User: A glutamate sits on a strand of this target, a bacterial protein annotated as phosphonoacetate hydrolase, right where an antibody Fv is modelled to dock.

The target sequence: MTDDVTKDSNGNILADGDSVTLIKDLKVKGSGGVTLKRGTLVKNIRLTGDTDEIEANVDKVRGLVLRTEFVKKA

The starting Fv: VH: EVQLVESGGGLMRPGGSLKLSCAASGFTFSDYSMSWVRQTPEKRLEWVAYITAYFLVGYYADTEKGRFTISRDNAKNTLYLQLSSLKIEDTAMYYCVRGLLGGHKNTYWGQGTSVTVSS VL: DIKMTQSPSSMYASLGERVTFTCKASQDVENLVSWFQQRPGKSPKTLIYRASKLEDGVPSRFSGSGSGQDYSLTISSLEYEDMGVYFCLQSYDQQGTFGGGTKLELK

Co-folded model of the target and the binder:
Amino acid sequence: MTDDVTKDSNGNILADGDSVTLIKDLKVKGSGGVTLKRGTLVKNIRLTGDTDEIEANVDKVRGLVLRTEFVKKA
Amino acid sequence: EVQLVESGGGLMRPGGSLKLSCAASGFTFSDYSMSWVRQTPEKRLEWVAYITAYFLVGYYADTEKGRFTISRDNAKNTLYLQLSSLKIEDTAMYYCVRGLLGGHKNTYWGQGTSVTVSS
Amino acid sequence: DIKMTQSPSSMYASLGERVTFTCKASQDVENLVSWFQQRPGKSPKTLIYRASKLEDGVPSRFSGSGSGQDYSLTISSLEYEDMGVYFCLQSYDQQGTFGGGTKLELK
Repeated sequence: MTDDVTKDSNGNILADGDSVTLIKDLKVKGSGGVTLKRGTLVKNIRLTGDTDEIEANVDKVRGLVLRTEFVKKA
Repeated sequence: EVQLVESGGGLMRPGGSLKLSCAASGFTFSDYSMSWVRQTPEKRLEWVAYITAYFLVGYYADTEKGRFTISRDNAKNTLYLQLSSLKIEDTAMYYCVRGLLGGHKNTYWGQGTSVTVSS
Repeated sequence: DIKMTQSPSSMYASLGERVTFTCKASQDVENLVSWFQQRPGKSPKTLIYRASKLEDGVPSRFSGSGSGQDYSLTISSLEYEDMGVYFCLQSYDQQGTFGGGTKLELK
């Protein structure tokens, strides 16, 4: 039986509370068009029911939803 | 088995307010981000807002310019959309949608609730 | 803002034909494109997520492809139940933009 698990862009398993870094620049609309730079550290992630996404707070952006393909485990 | 049932739509005059509800069942509601999408009389689809699953943060389309508020009550498995300062161009069928944004697998749509704004 | 351009606005095809819908983004959207079907009188239904992945329960005659700015949905052999309007959606920039839709009609 194969379990669905949340994995970073390199296939590493992610869990609630982990830290990740962005592997590319990402634009966030709705917060004045803020761009999060490649290499930004994202702490205390939370998993959702979708294994391709995580939620986190990053600097001044609260409740950011990130695709796991855009992050790597720190 | 996933069900999303919208309610609260109606006929309104410009400047009015209305609160839409979406009752969710058949899944763990608190695990999923939720969206409102509307379909205009011209049949165009417009994303309106979404709210995150864990941090409960709302994001909004630029077109409503702060007139709408998305919220959820995870204890009641219910999503809400507060519509304020209604305009004729807000006339649409409003759909509750699970997991629409971010290329989400297993997106589900409700049947919609109709909002008509006319003078 | 990211625009999604769908063309044509309508098309005609016969049963059994191969049908391809196209959608062009105004910038690279990193394959965060979904495709939806709306049959007459019904709510939209998701067919494809992340450009090419088939949703559970969707017939295998549907497929998605593309990258960068250019995305396609294909029906390998048209069936009567496939009549309706097809929409694309990009969700790369933490919000969604739908294309204008393409109506599929039988000849």

How does the Fv meet that glutamate?

Reply: That is the target's Glu55, which hydrogen-bonds to the backbone of CDR-H2. Numbering is sequential along each chain; antibody residues carry VH or VL, and unlabelled residues are the target's. The structures, and every verdict on whether binding rises, falls or holds, come from computation rather than measurement.

User: What does VH F55Y + VL D93Q do?

Reply: It ranks level with the parent sequence, the best design so far, which stays unchanged. In CDR-H2, VH Tyr55 keeps the phenylalanine's contacts with Arg46, Glu55, Ala56, Asn57 and Gly63 and adds a hydrogen bond to Arg62. In CDR-L3, VL Gln93 rests against Lys27, whereas the aspartate touched Lys29.

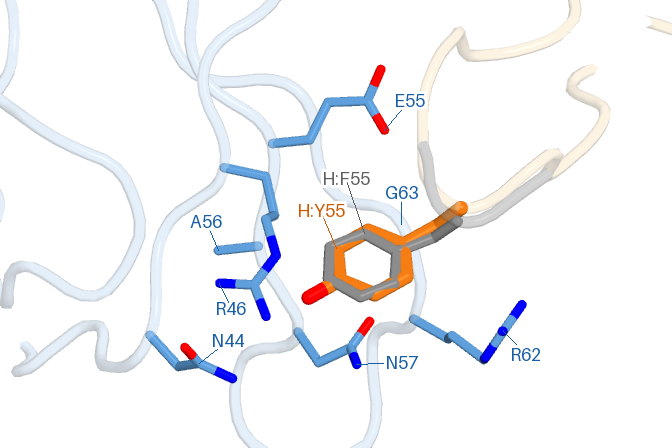
VH F55Y near Arg46, Glu55 and Arg62, with the old side chain gray, the new one orange and target residues blue. Only one of the repeated predictions is pictured each time, with dashes for its possible hydrogen bonds; the discussion ignores those that don't recur across predictions.

User: And VH V57Q?

Reply: The calculation finds little difference, so valine stays. Both side chains lie against Arg62 and Gly63, and the glutamine's amide finds no hydrogen-bond partner on the target.

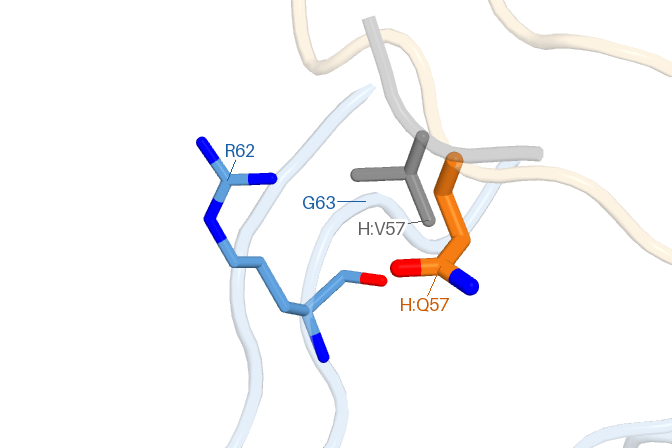
VH V57Q beside Arg62 and Gly63.

User: How does VH Y54G fare?

Reply: It scores below the parent sequence and is dropped. The tyrosine packs against Arg46 and Glu55. Glycine makes backbone hydrogen bonds to both, but these apparently cannot replace the side chain's packing.

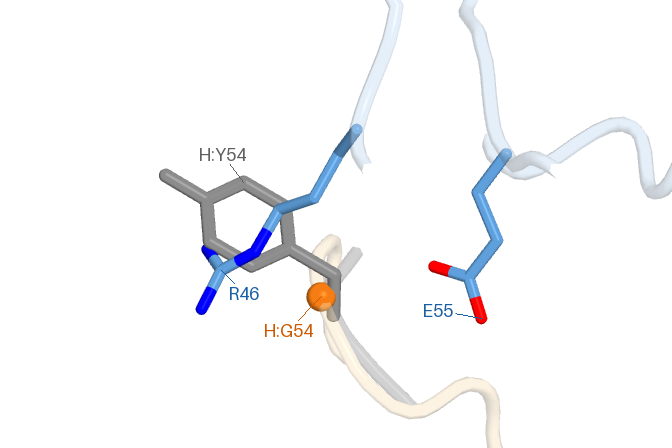
VH Y54G with Arg46 and Glu55.

User: What about VH Y32E, in CDR-H1?

Reply: Predicted binding is about the same, and the mutation is not kept. The ring rests on Gly49, which glutamate only grazes. New contacts elsewhere, including a hydrogen bond from VH Thr52 to Glu55, may compensate.

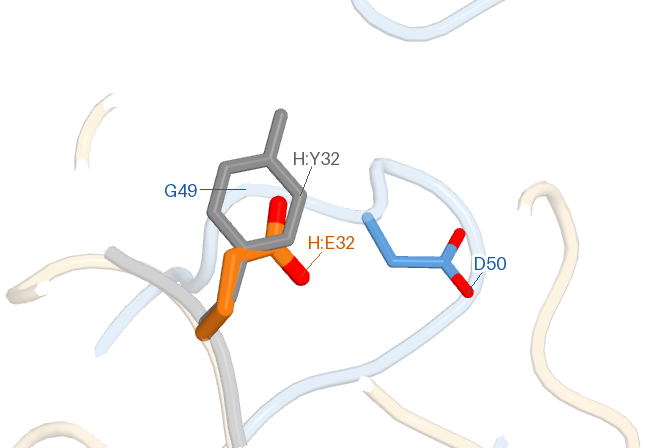
VH Y32E near Gly49 and Asp50.

User: What happens with VH G102L, in CDR-H3?

Reply: It is predicted to strengthen binding and becomes the parent sequence. Glycine offers only a backbone hydrogen bond to Arg67. Leucine keeps that bond and packs against Val65 and Arg67, probably covering nonpolar surface that glycine leaves open.

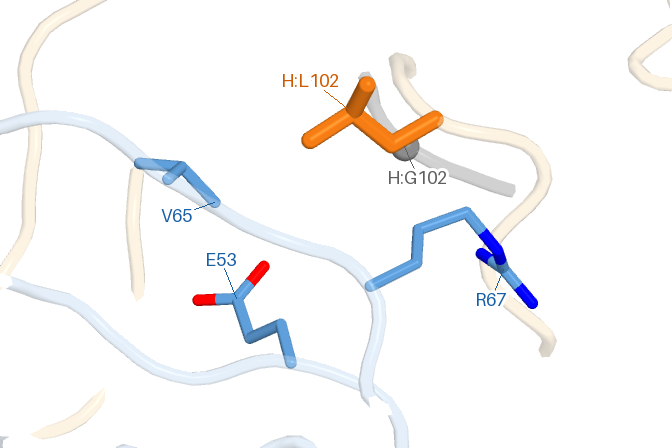
VH G102L with Glu53, Val65 and Arg67.

User: And VH T52R + Y54D?

Reply: The calculation strongly disfavors this pair, and it is discarded. In the parent sequence, VH Thr52 touches Val65, while VH Tyr54 meets Arg46 and Glu55. The mutant has no reliable docked arrangement. Arginine might crowd the strand, or aspartate might repel Glu55, but neither can be blamed individually.

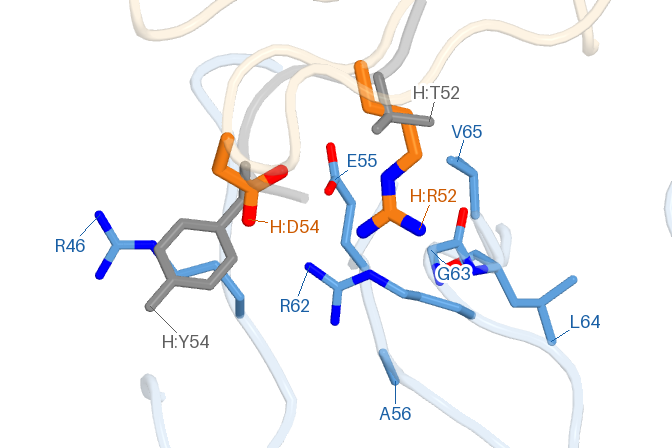
VH T52R + Y54D laid onto the parent's pose, near Arg46, Glu55 and Val65.

User: How about VL Q94E, in CDR-L3?

Reply: It is a poorer predicted binder, so glutamine remains. The amide hydrogen-bonds to the backbone of Val65, whereas glutamate merely brushes Val28, Lys29, Leu64 and Val65. A carboxylate cannot donate a hydrogen bond and may be costly among these mostly nonpolar neighbours.

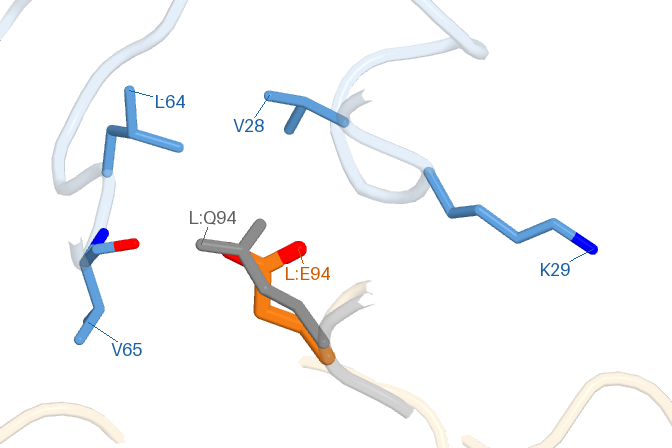
VL Q94E among Val28, Lys29, Leu64 and Val65.

User: What does VH F55P do?

Reply: It ranks far worse and is set aside. The phenylalanine spans Glu55, Ala56, Asn57 and Gly63, and its backbone bonds to Glu55. With proline, no dependable pose emerges, plausibly because it lacks both the aromatic ring and a backbone NH.

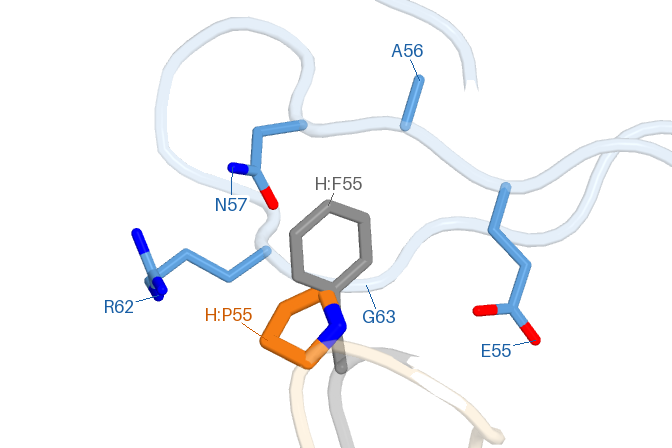
VH F55P near Glu55, Ala56, Asn57 and Gly63.

User: And VH H104S, in CDR-H3?

Reply: It scores on a par with the parent sequence, which stands. Histidine packs against Asp50 and Glu53 and hydrogen-bonds to the latter, while serine hardly reaches them. A salt bridge gained between VL Arg50 and Asp52 may offset the loss.

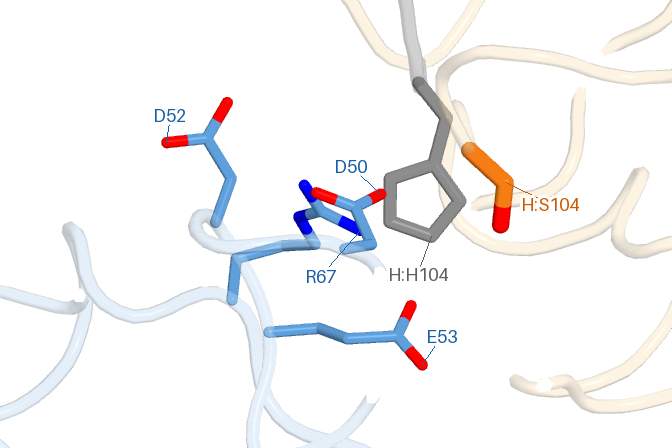
VH H104S with Asp50, Asp52, Glu53 and Arg67.

User: What about VH Y54F + H104S?

Reply: The ranking barely moves, and neither mutation is adopted. VH Ser104 behaves as before. VH Phe54 preserves the packing on Arg46 and the backbone bond to Glu55, suggesting that the tyrosine's hydroxyl is dispensable.

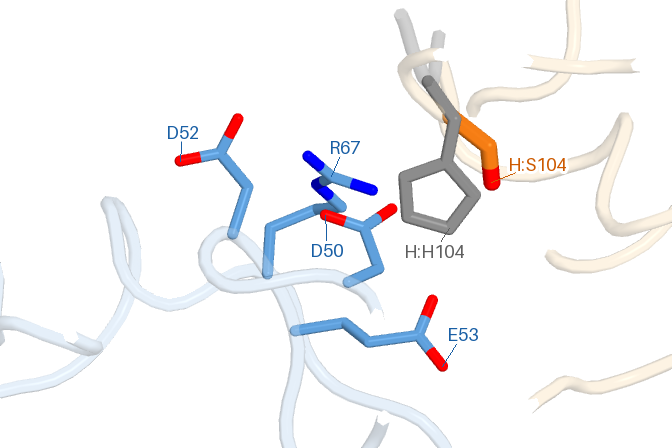
VH H104S in the double mutant, near Asp50 and Glu53.

User: How does VH Y54K + VL G96R fare?

Reply: The calculation favors it, making it the new parent sequence. VH Lys54 keeps the Arg46 contact and the backbone bond, and also packs against Thr48 and Glu55, whose charge may suit it. VL Arg96, like the glycine, has no persistent target contact, though it could act indirectly, so the credit cannot be divided. Elsewhere, VH Thr52 bonds to Glu55, VH Leu100 meets Val65, and VL Gln94 trades its Val65 bond for contact with Lys29.

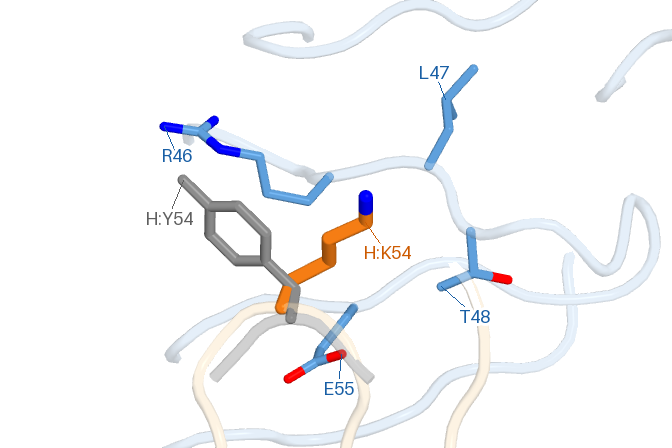
VH Y54K with Arg46, Thr48 and Glu55.

User: And VH G103T + H104S?

Reply: Predicted binding holds steady, so the parent sequence is retained. VH Ser104 gives up the histidine's hydrogen bonds to Asp50 and Glu53. VH Thr103 bonds to both and touches Asp52, where glycine had no lasting contact. This looks like an even exchange.

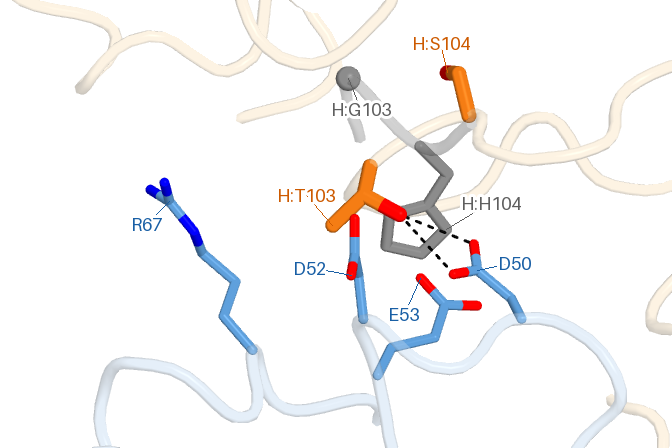
VH G103T + H104S near Asp50, Asp52 and Glu53.

User: What about VH L101S + H104S?

Reply: This design ranks worse and is not carried forward. The histidine's bonds go again, VH Ser101 only skims Glu53 and Val65, and VH Leu100 leaves Val65. VH Leu101 has no stable target contact but might support the loop's shape. Its replacement is the likelier cause, although it is never tested alone.

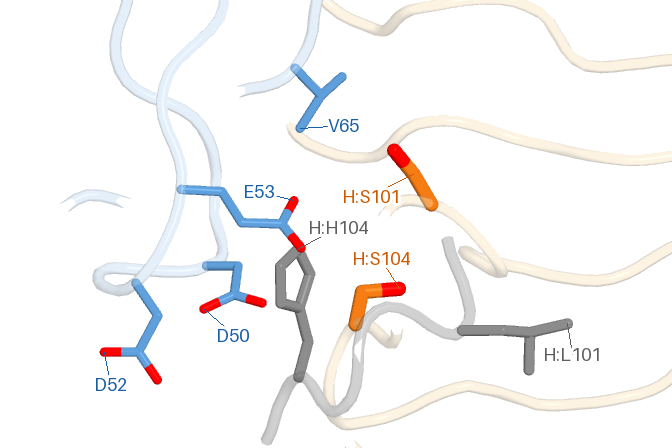
VH L101S + H104S near Asp50, Glu53 and Val65.

User: What happens with VH F55V?

Reply: It is predicted to weaken binding greatly, so phenylalanine stays. Valine keeps the backbone bond and still touches Glu55 and Gly63, but loses Arg46, Ala56 and Asn57. The bond from VH Thr52 to Glu55 also disappears. Together with the tyrosine and proline designs, this points to a need for a broad ring.

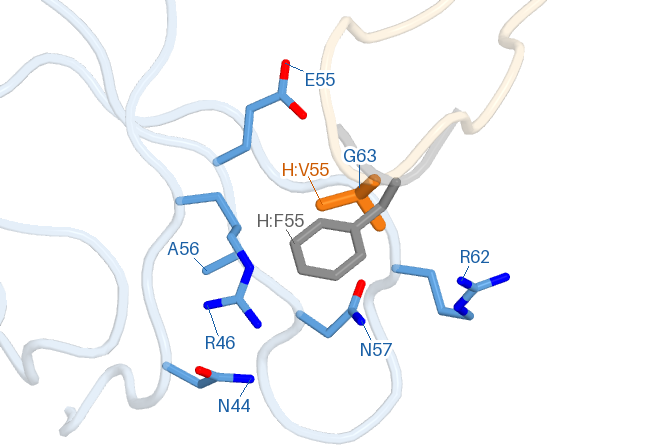
VH F55V with Arg46, Glu55, Ala56, Asn57 and Gly63.

User: And VH D31N, in CDR-H1?

Reply: It scores below the parent sequence and is left out. Asparagine keeps the backbone-to-backbone bond with Gly49 and adds packing there, so local contacts do not explain the drop. Farther away, VH Phe55 loses Gly63 and VL Arg50 loses its salt bridge with Glu69.

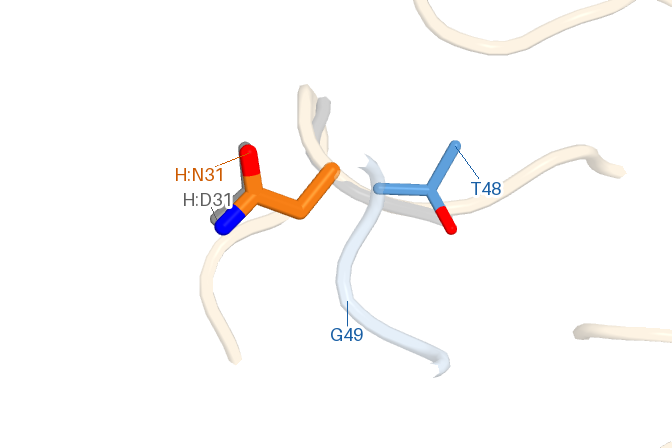
VH D31N beside Thr48 and Gly49.

User: Which design is best overall?

Reply: The one with VH Y54K + G102L and VL G96R, which ranks above the start and has a confidently predicted interface.

Its sequence: VH: EVQLVESGGGLMRPGGSLKLSCAASGFTFSDYSMSWVRQTPEKRLEWVAYITAKFLVGYYADTEKGRFTISRDNAKNTLYLQLSSLKIEDTAMYYCVRGLLLGHKNTYWGQGTSVTVSS VL: DIKMTQSPSSMYASLGERVTFTCKASQDVENLVSWFQQRPGKSPKTLIYRASKLEDGVPSRFSGSGSGQDYSLTISSLEYEDMGVYFCLQSYDQQRTFGGGTKLELK

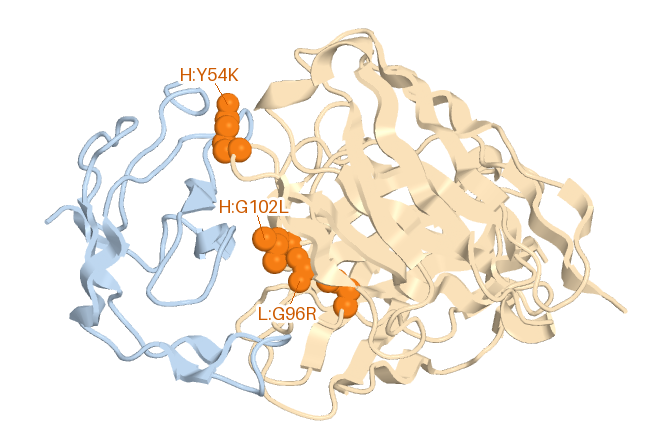
The final complex, with the target pale blue, the Fv pale orange and the changed side chains as orange spheres.

User: So what does this target want from a binder?

Reply: The predictions favor a CDR-H2 backbone bonded to Glu55, an aromatic ring at VH 55, and a long or aromatic side chain at VH 54 against Arg46. They also favor leucine at VH 102 over Val65, aspartate at VH 31 and glutamine at VL 94. The best model adds salt bridges from VL Arg50 to Asp52 and Glu69, VL Glu30 to Lys24 and VH Lys105 to Asp3, none probed by mutation.

VH 32, 57 and 104 appear more tolerant. The calculation argues against proline or valine at VH 55, glycine at VH 54, asparagine at VH 31, glutamate at VL 94, and the pairs VH T52R + Y54D and VH L101S + H104S.